The binder covers a mixed surface on a CBS domain-containing protein from Pseudomonadota, where exposed hydrophobic side chains on the target's helices lie among charged groups and neighbouring loops.

Target sequence: MLKSDRIRDYMATELVTVTPDTEILRAARLLVDNNIGGVPVMDAAGRLAGILTEKDLMQVVLNASYYADYGGLVADYMTTVVETIGPDESVVAVAKRFLDKRYHRYPVVENGRLVGQISRRDLLRALSDLW

Starting binder: MLTEREKRLLAIFEKHRDAFIKAHVRRVYAENGGRLPPPFTLQDARIAAALAALKVIPDDDDALFFIDFLKRHPEIIEDFQRRLQEAREELQ

Structure prediction before any mutation:
């Protein structure tokens, strides 16, 4: 039986996400409750708007005074220039592109919509399966 | 001298601190492709301690108060850094 070489067959599809309108403290609690270092930001249409990391969130929390008015939305602090992967791209091609980079996971986008996420670990597992 | 609020929140933080550190370091290790991450800097410890406070203190006002308390008590952050390093070394 032929093994699939497509990202969609190895990507995670149940994702923890936030919206641009999510308040920073709520986003921070979501990260800690799920023990994750970052989340994709999805707009109302289901499109990828950006990525938010625990470092981005803690920039706000650590720099703010307790006595100051805490404000801010995910949109104010998210990273908007994000490398993405297509779900029908080859695992081998994607691995060649990303295995030496410091990023640990990448959003998978189809027709502008977030459809999944693939980690460095997922890529290594997929390569192992193709051997 | 610590206020009663500070004592209560510190006790909660300390009660859950080592479990948080273990989970956090294991996540970072997994995200680094199963390779030992670089040693945790003091800034890494500040971030992780603030995340721990948010994890273990459910009331938002108390959590933010305690994070401000941590900024005023660098010795607690330095201890947190040492514990992060110990957990990192256990991954070898």
């Amino acid at each position: 039986m032929l093994k699939s070489d497509r990202i969609r067959d190895y990507m995670a599809t149940e994702l923890v996400t936030v919206t641009p309108d999510t308040e920073i403290l709520r986003a921070a609690r979501l990260l800690v409750d799920n023990n994750i270092g970052g989340v994709p930001v999805m707009d109302a249409a289901g499109r990828l708007a950006g990525i938010l990391t625990e470092k981005d969130l803690m920039q706000v929390v650590l720099n703010a005074s307790y006595y100051a008015d805490y404000g801010g939305l995910v949109a104010d602090y998210m990273t908007t220039v994000v490398e993405t992967i297509g779900p029908d791209e080859s695992v081998v091609a994607v691995a060649k592109r990303f295995l030496d980079k410091r990023y640990h996971r990448y959003p998978v986008v189809e027709n502008g919509r977030l459809v999944g996420q693939i980690s460095r670990r997922d890529l290594l597992r997929a390569l192992s399966d193709l051997w | 001298m610590l206020t009663e609020r500070e004592k209560r929140l510190l006790a909660i933080f300390e009660k859950h601190r080592d479990a948080f550190i273990k989970a956090h370091v294991r996540r970072v290790y997994a995200e680094n492709g199963g390779r030992l991450p670089p040693p945790f800097t003091l800034q890494d410890a500040r971030i992780a301690a603030a995340l721990a406070a948010l994890k273990v203190i459910p009331d938002d006002d108390d959590a933010l108060f305690f994070i401000d308390f941590l900024k005023r008590h660098p010795e607690i952050i330095e201890d947190f850094q040492r514990r992060l390093q110990e957990a990192r070394e256990e991954l070898q």

The binder's first helix lies against target N35, I36 and H104, its second against V32, E54 and M58, and its third against L25, V61 and Y66. The loop between the last two passes target R29. All structures and outcomes here are computed predictions, plausible but untested by experiment. Each round mutates the binder and is compared with the baseline, the best design so far.

## Round 1: P58N

Binder P58, in the loop before helix 3, accepts a backbone hydrogen bond from target R29. Under P58N, predicted affinity drops sharply, and the model finds no reliable placement for the binder. Asparagine has the same backbone carbonyl, so I suspect the proline ring matters by holding the loop in shape.

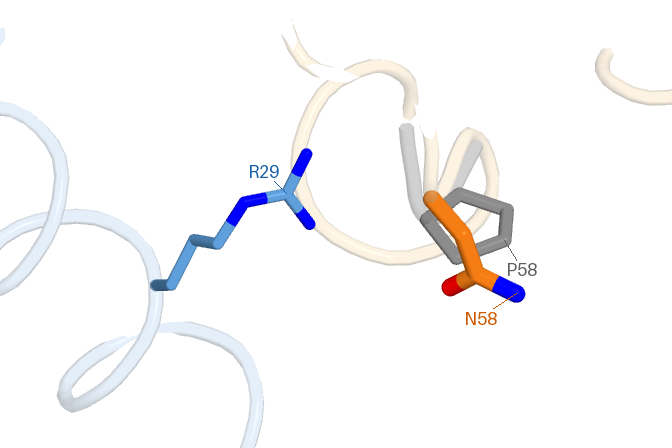
P58N overlaid on the baseline pose near target R29, with the old side chain gray, the new one orange and target residues blue. Throughout, dashed lines are the polar contacts of just the one model drawn; only those that persist from model to model count as bonds in the text.

## Round 2: L51K

Binder L51, on helix 2, rests against target V32 and E54. On this prediction, L51K would leave binding about the same. Lysine keeps those contacts, reaches M58 and forms a salt bridge with E54, while binder E31 loses its bridge to target R105. The long hydrocarbon stem probably stands in for leucine. The baseline keeps L51.

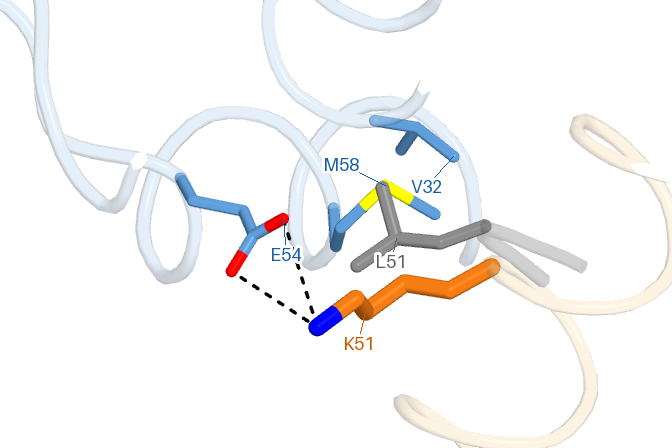
L51K with target V32, E54 and M58.

## Round 3: R5Y, L54F, F65L, K71E

Binder R5 grazes target Y66, F65 packs against it, and the L54 backbone bonds to target R29. Binder K71 leans on target L62 and hydrogen-bonds to the backbone of V61, L62 and A64. With these mutations in place, the modelled binder falls far short of the baseline. Its docking becomes uncertain. Glutamate cannot donate lysine's hydrogen bonds, but any of the four changes could be responsible.

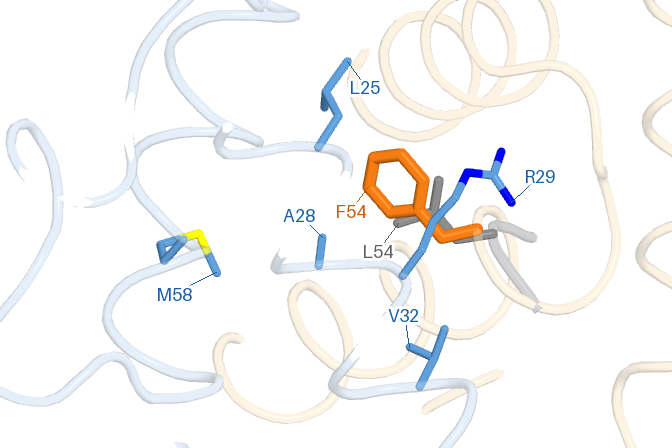
L54F with target L25, A28, R29, V32 and M58.

## Round 4: E31D, L54F, D59H, F65A

Binder E31, on helix 1, contacts target H104 and pairs with R105. Binder L54 bonds to target R29, D59 brushes it, and F65 lies on Y66. This variant is predicted to bind worse. D31 keeps the salt bridge but loses the backbone bond to H104, and F54 adds packing on target L25. A65 no longer holds Y66, and binder D61 and D68 let go of it too. These losses may outweigh the gain, though no mutation is isolated.

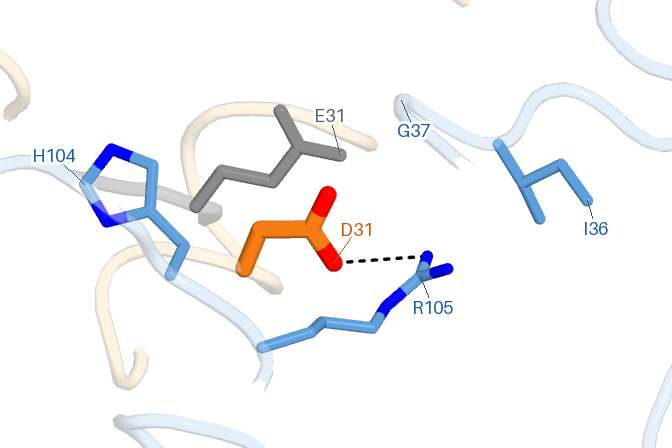
E31D with target I36, G37, H104 and R105.

## Round 5: R5S, R27L, E31Q, K55N

Binder R27, on helix 1, hydrogen-bonds to target N35, packs against I36 and pairs with E54. Binder E31 pairs with target R105, K55 covers V32, and R5 skims Y66. Given these mutations, the model expects greatly diminished binding. No dependable complex emerges. Removing both of helix 1's salt bridges is a plausible cause, inseparable here from the other changes.

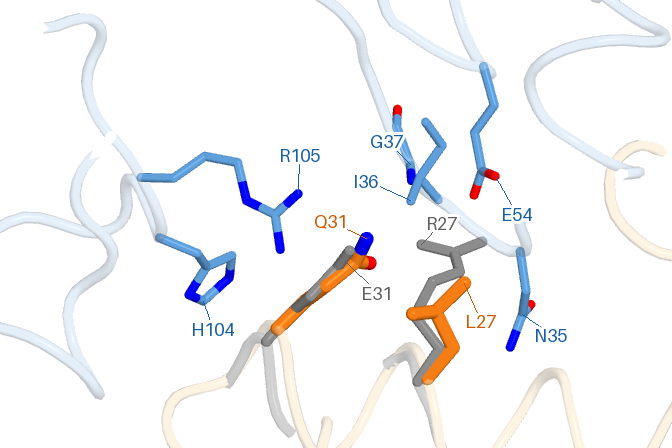
R27L and E31Q overlaid on the baseline pose near target N35, I36, E54, H104 and R105.

## Round 6: P58D

We return to the binder proline whose backbone meets target R29. Under P58D, computed affinity falls steeply, with no settled pose. An acid might seem a good partner for arginine, but aspartate fares like asparagine, again suggesting that loop geometry matters here.

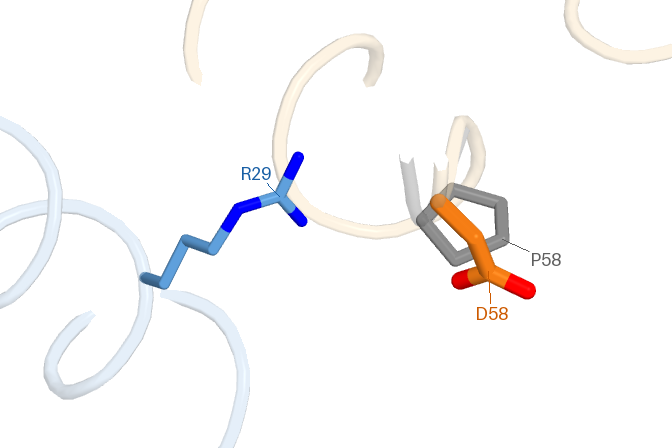
P58D overlaid on the baseline pose near target R29.

## Round 7: E31K

This reverses the charge of the binder glutamate that touches target H104 and pairs with R105. On this prediction, E31K would make binding much weaker. The model cannot place the binder with confidence, probably because an attraction to R105 has become a repulsion.

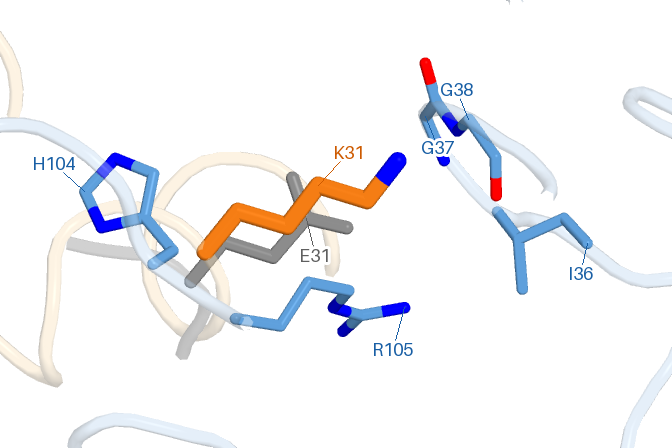
E31K overlaid on the baseline pose near target I36, H104 and R105.

## Round 8: R27H, E31K, L64A, I67E

Binder R27 and E31 pair with target E54 and R105. On helix 3, binder L64 packs against target L25, Y66 and Y70, and I67 against V61. With this set in place, the binder is predicted to trail the baseline badly, without a trustworthy pose. E31K did as much alone, so we learn little about the others.

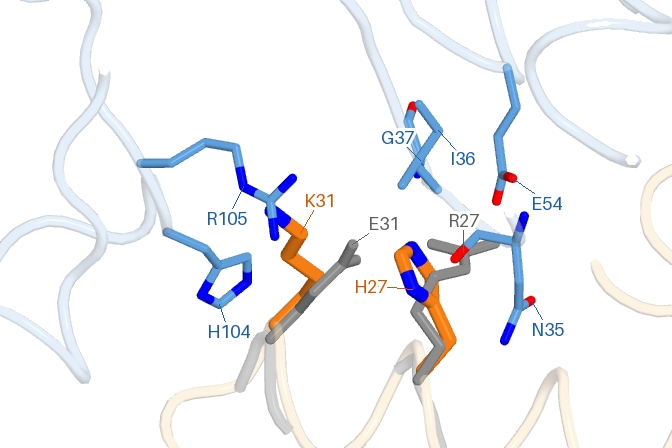
E31K and R27H overlaid on the baseline pose near target N35, E54, H104 and R105.

## Round 9: A19E

Binder A19 sits on helix 1 and makes no lasting contact with the target. The A19E variant binds far worse in the model, and its position is uncertain. The contacts do not explain this; the larger, charged side chain might disturb the binder's own fold.

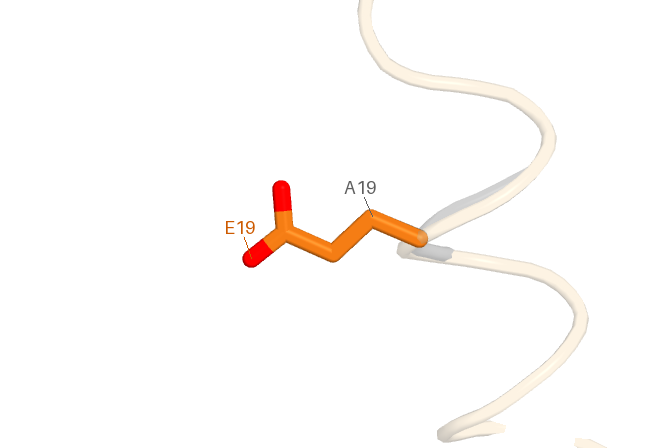
A19E overlaid on the baseline pose, with no target residue close enough to draw.

## Round 10: R35L, I57F, P58A, L64F

Binder R35, in a loop, lies near the like charge of target R120. The backbones of binder I57 and P58 bond to target R29, and L64 touches L25, Y66 and Y70. Given these mutations, the model expects much poorer binding and offers no convincing arrangement. Losing the proline is an obvious suspect, though the two bulky phenylalanines could contribute.

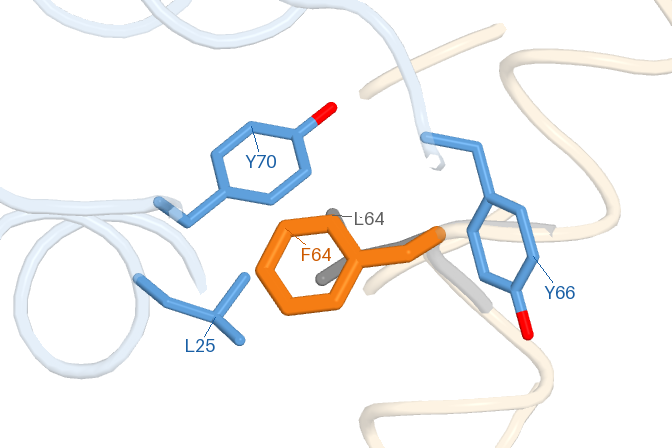
L64F overlaid on the baseline pose near target L25, Y66 and Y70.

## Round 11: K71P

Binder K71 reaches from helix 3 to the target backbone at V61, L62 and A64. Under K71P, predicted affinity plunges and the docking is unresolved. The lysine's bonds are gone, but the likelier problem is that proline, lacking a backbone NH, disrupts the helix.

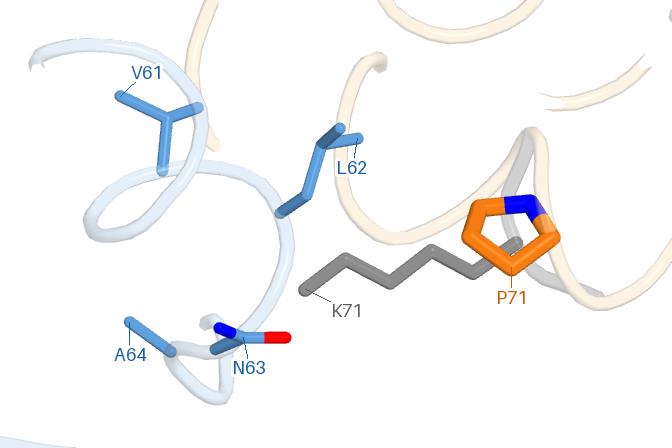
K71P overlaid on the baseline pose near target V61, L62, N63 and A64.

## Round 12: H24K, A30E, L51M, K71F

On helix 1, binder H24 only brushes target N35 and E54, and A30 has no steady partner. Binder L51 lies on target V32 and E54, and K71 bonds to the backbone around L62. On this prediction, the combination would make binding stronger, and it becomes the baseline.

K24 forms a salt bridge with target E54, and E30 with R121. M51 packs against V32 and L57, and F71 against V61, while binder D61 and F65 release target Y66. Complementary charges and hydrophobic packing probably both help, but I cannot apportion the credit. The hydrogen bonds of K71 appear dispensable in this setting.

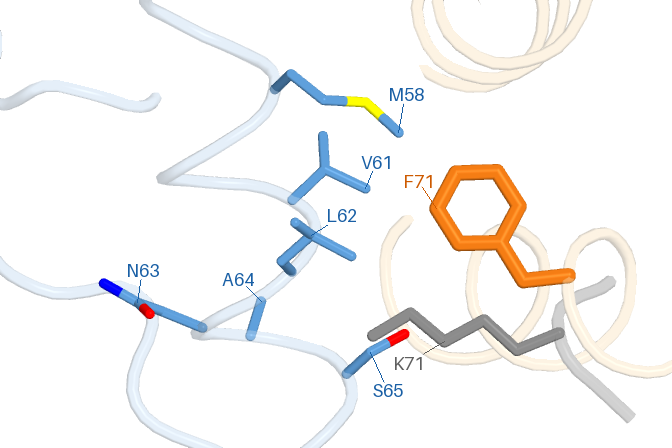
K71F with target M58, V61, L62 and A64.

## Round 13: G33R, L54D, D60K, F71Y

Binder G33 lies in a loop, just touching target R120, R121 and L124. Binder L54 bonds to target R29, D60 pairs with R29 and touches L25, and F71 rests on V61. With these mutations in place, the modelled binder greatly underperforms the baseline and has no well-defined pose. Both G33R and D60K put positive charge beside target arginines, a likely penalty, though neither is tested alone.

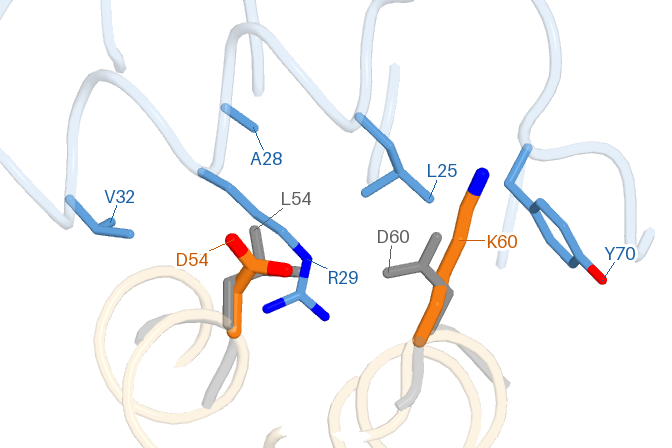
L54D and D60K overlaid on the baseline pose near target L25, R29 and V32.

## Round 14: N32A

Binder N32, at the end of helix 1, now makes only glancing contact with target H104 and R120. The N32A variant is predicted to bind better and is carried forward.

Alanine packs against H104, and its backbone bonds to R120. Binder E31 gains packing on target R105 and a backbone-to-backbone bond with R121, and binder R35 bonds to the backbone of target L99, although the E30 salt bridge is lost. The smaller side chain seems to let the helix end settle closer.

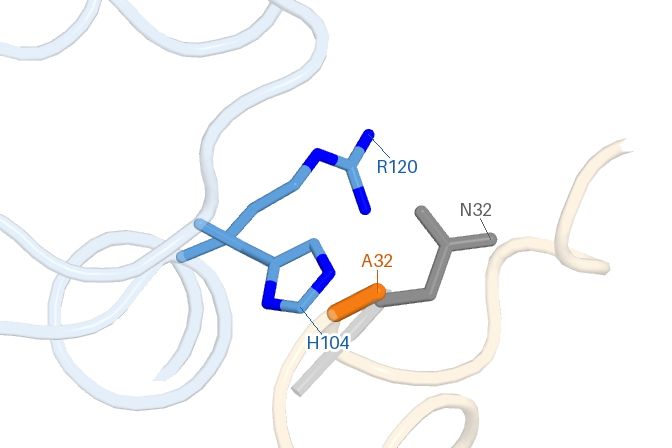
N32A with target H104 and R120.

## Round 15: R27E

Binder R27 packs against target N35 and I36, bonds to the N35 backbone and pairs with E54. Given R27E, the model expects far weaker binding. Glutamate still touches N35 and finds the I36 backbone, but the E54 bridge disappears. Binder A23 and A32 also lose contacts with target N35 and H104, and the return of the E30 bridge does not compensate. An acid facing E54 probably unsettles helix 1.

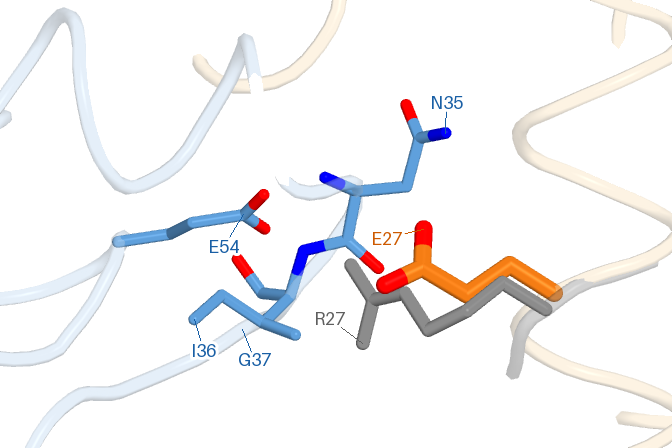
R27E with target N35, I36, G37 and E54.

## Round 16: F71L

Binder F71 lies against target V61. Under F71L, predicted affinity hardly moves. Leucine only just reaches V61, which suggests that the ring's packing contributes little. The baseline keeps F71.

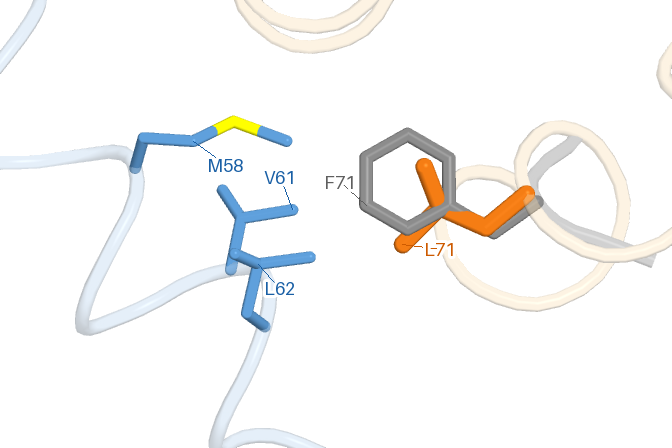
F71L with target M58, V61 and L62.

## Round 17: M51N

Binder M51 now nestles among target A28, L31, V32, E54 and L57. On this prediction, M51N would weaken binding severely, leaving no credible pose. A short polar amide probably cannot fill this largely hydrophobic pocket, whereas leucine, methionine and even lysine offer more hydrocarbon.

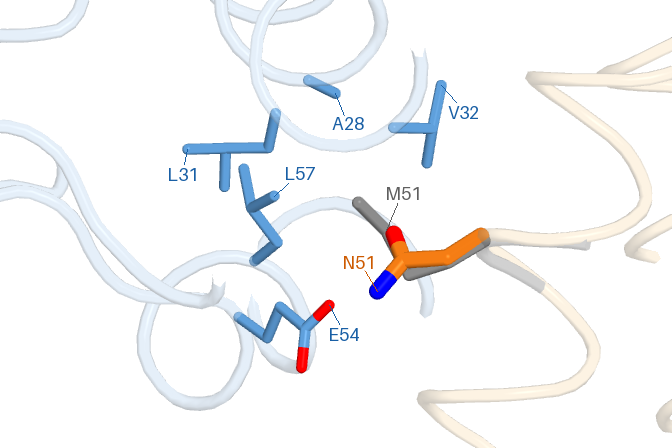
M51N overlaid on the baseline pose near target A28, L31, V32, E54 and L57.

## Round 18: M51D

The same binder methionine, seated between target V32, L57 and their neighbours, becomes an acid. With M51D in place, the binder is predicted to lag far behind the baseline, and its placement is doubtful. Aspartate presumably shares asparagine's poor fit and adds a negative charge beside target E54.

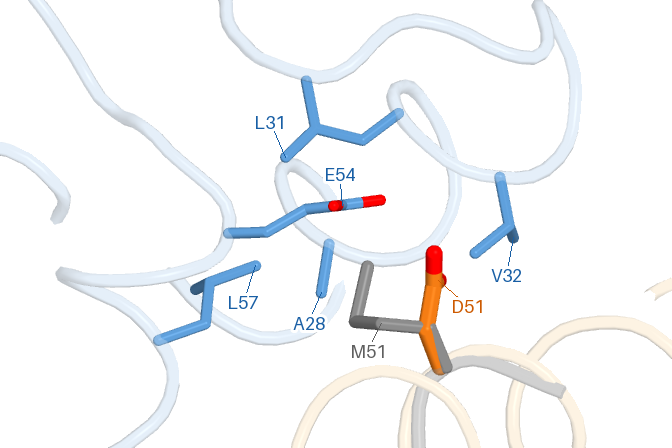
M51D overlaid on the baseline pose near target A28, L31, V32, E54 and L57.

## What the target wants

The best design comes from round 14 and carries H24K, A30E, N32A, L51M and K71F. It is predicted to bind far better than the starting binder, with a confidently modelled interface.

Final binder: MLTEREKRLLAIFEKHRDAFIKAKVRRVYEEAGGRLPPPFTLQDARIAAAMAALKVIPDDDDALFFIDFLFRHPEIIEDFQRRLQEAREELQ

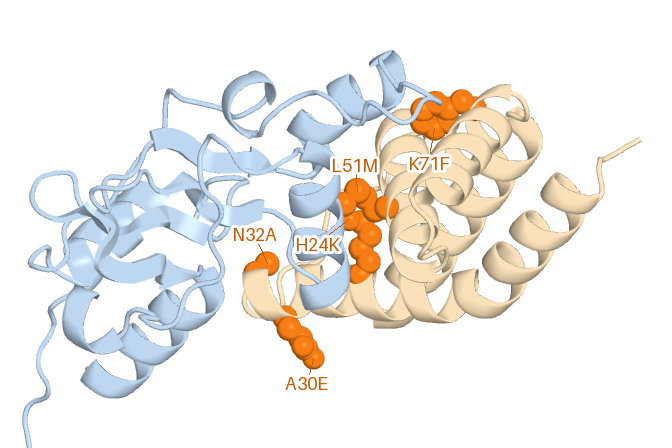
The whole final complex, with the target pale blue, the binder pale orange and the side chains that differ from the start as orange spheres.

The predictions favor matched charges along binder helix 1: arginine at 27 facing target N35, I36 and E54, and glutamate at 31 facing R105. Lysine at 24 also pairs with E54, though it is never tested alone. At 32, a small alanine suits the close approach to target H104 and R120.

On helix 2, binder position 51 favors a side chain with substantial hydrocarbon, such as methionine, for the pocket around target V32 and L57. Target R29 is held by the binder backbone at 54, 57 and 58 and by D60, with proline preferred at 58. Binder position 71 is more forgiving, accepting phenylalanine or leucine beside target V61.

The predictions argue against reversing the charge at binder positions 27 or 31, placing short polar residues at 51, replacing P58, or putting proline at 71. They also disfavor glutamate at 19, even though that position makes no steady contact with the target.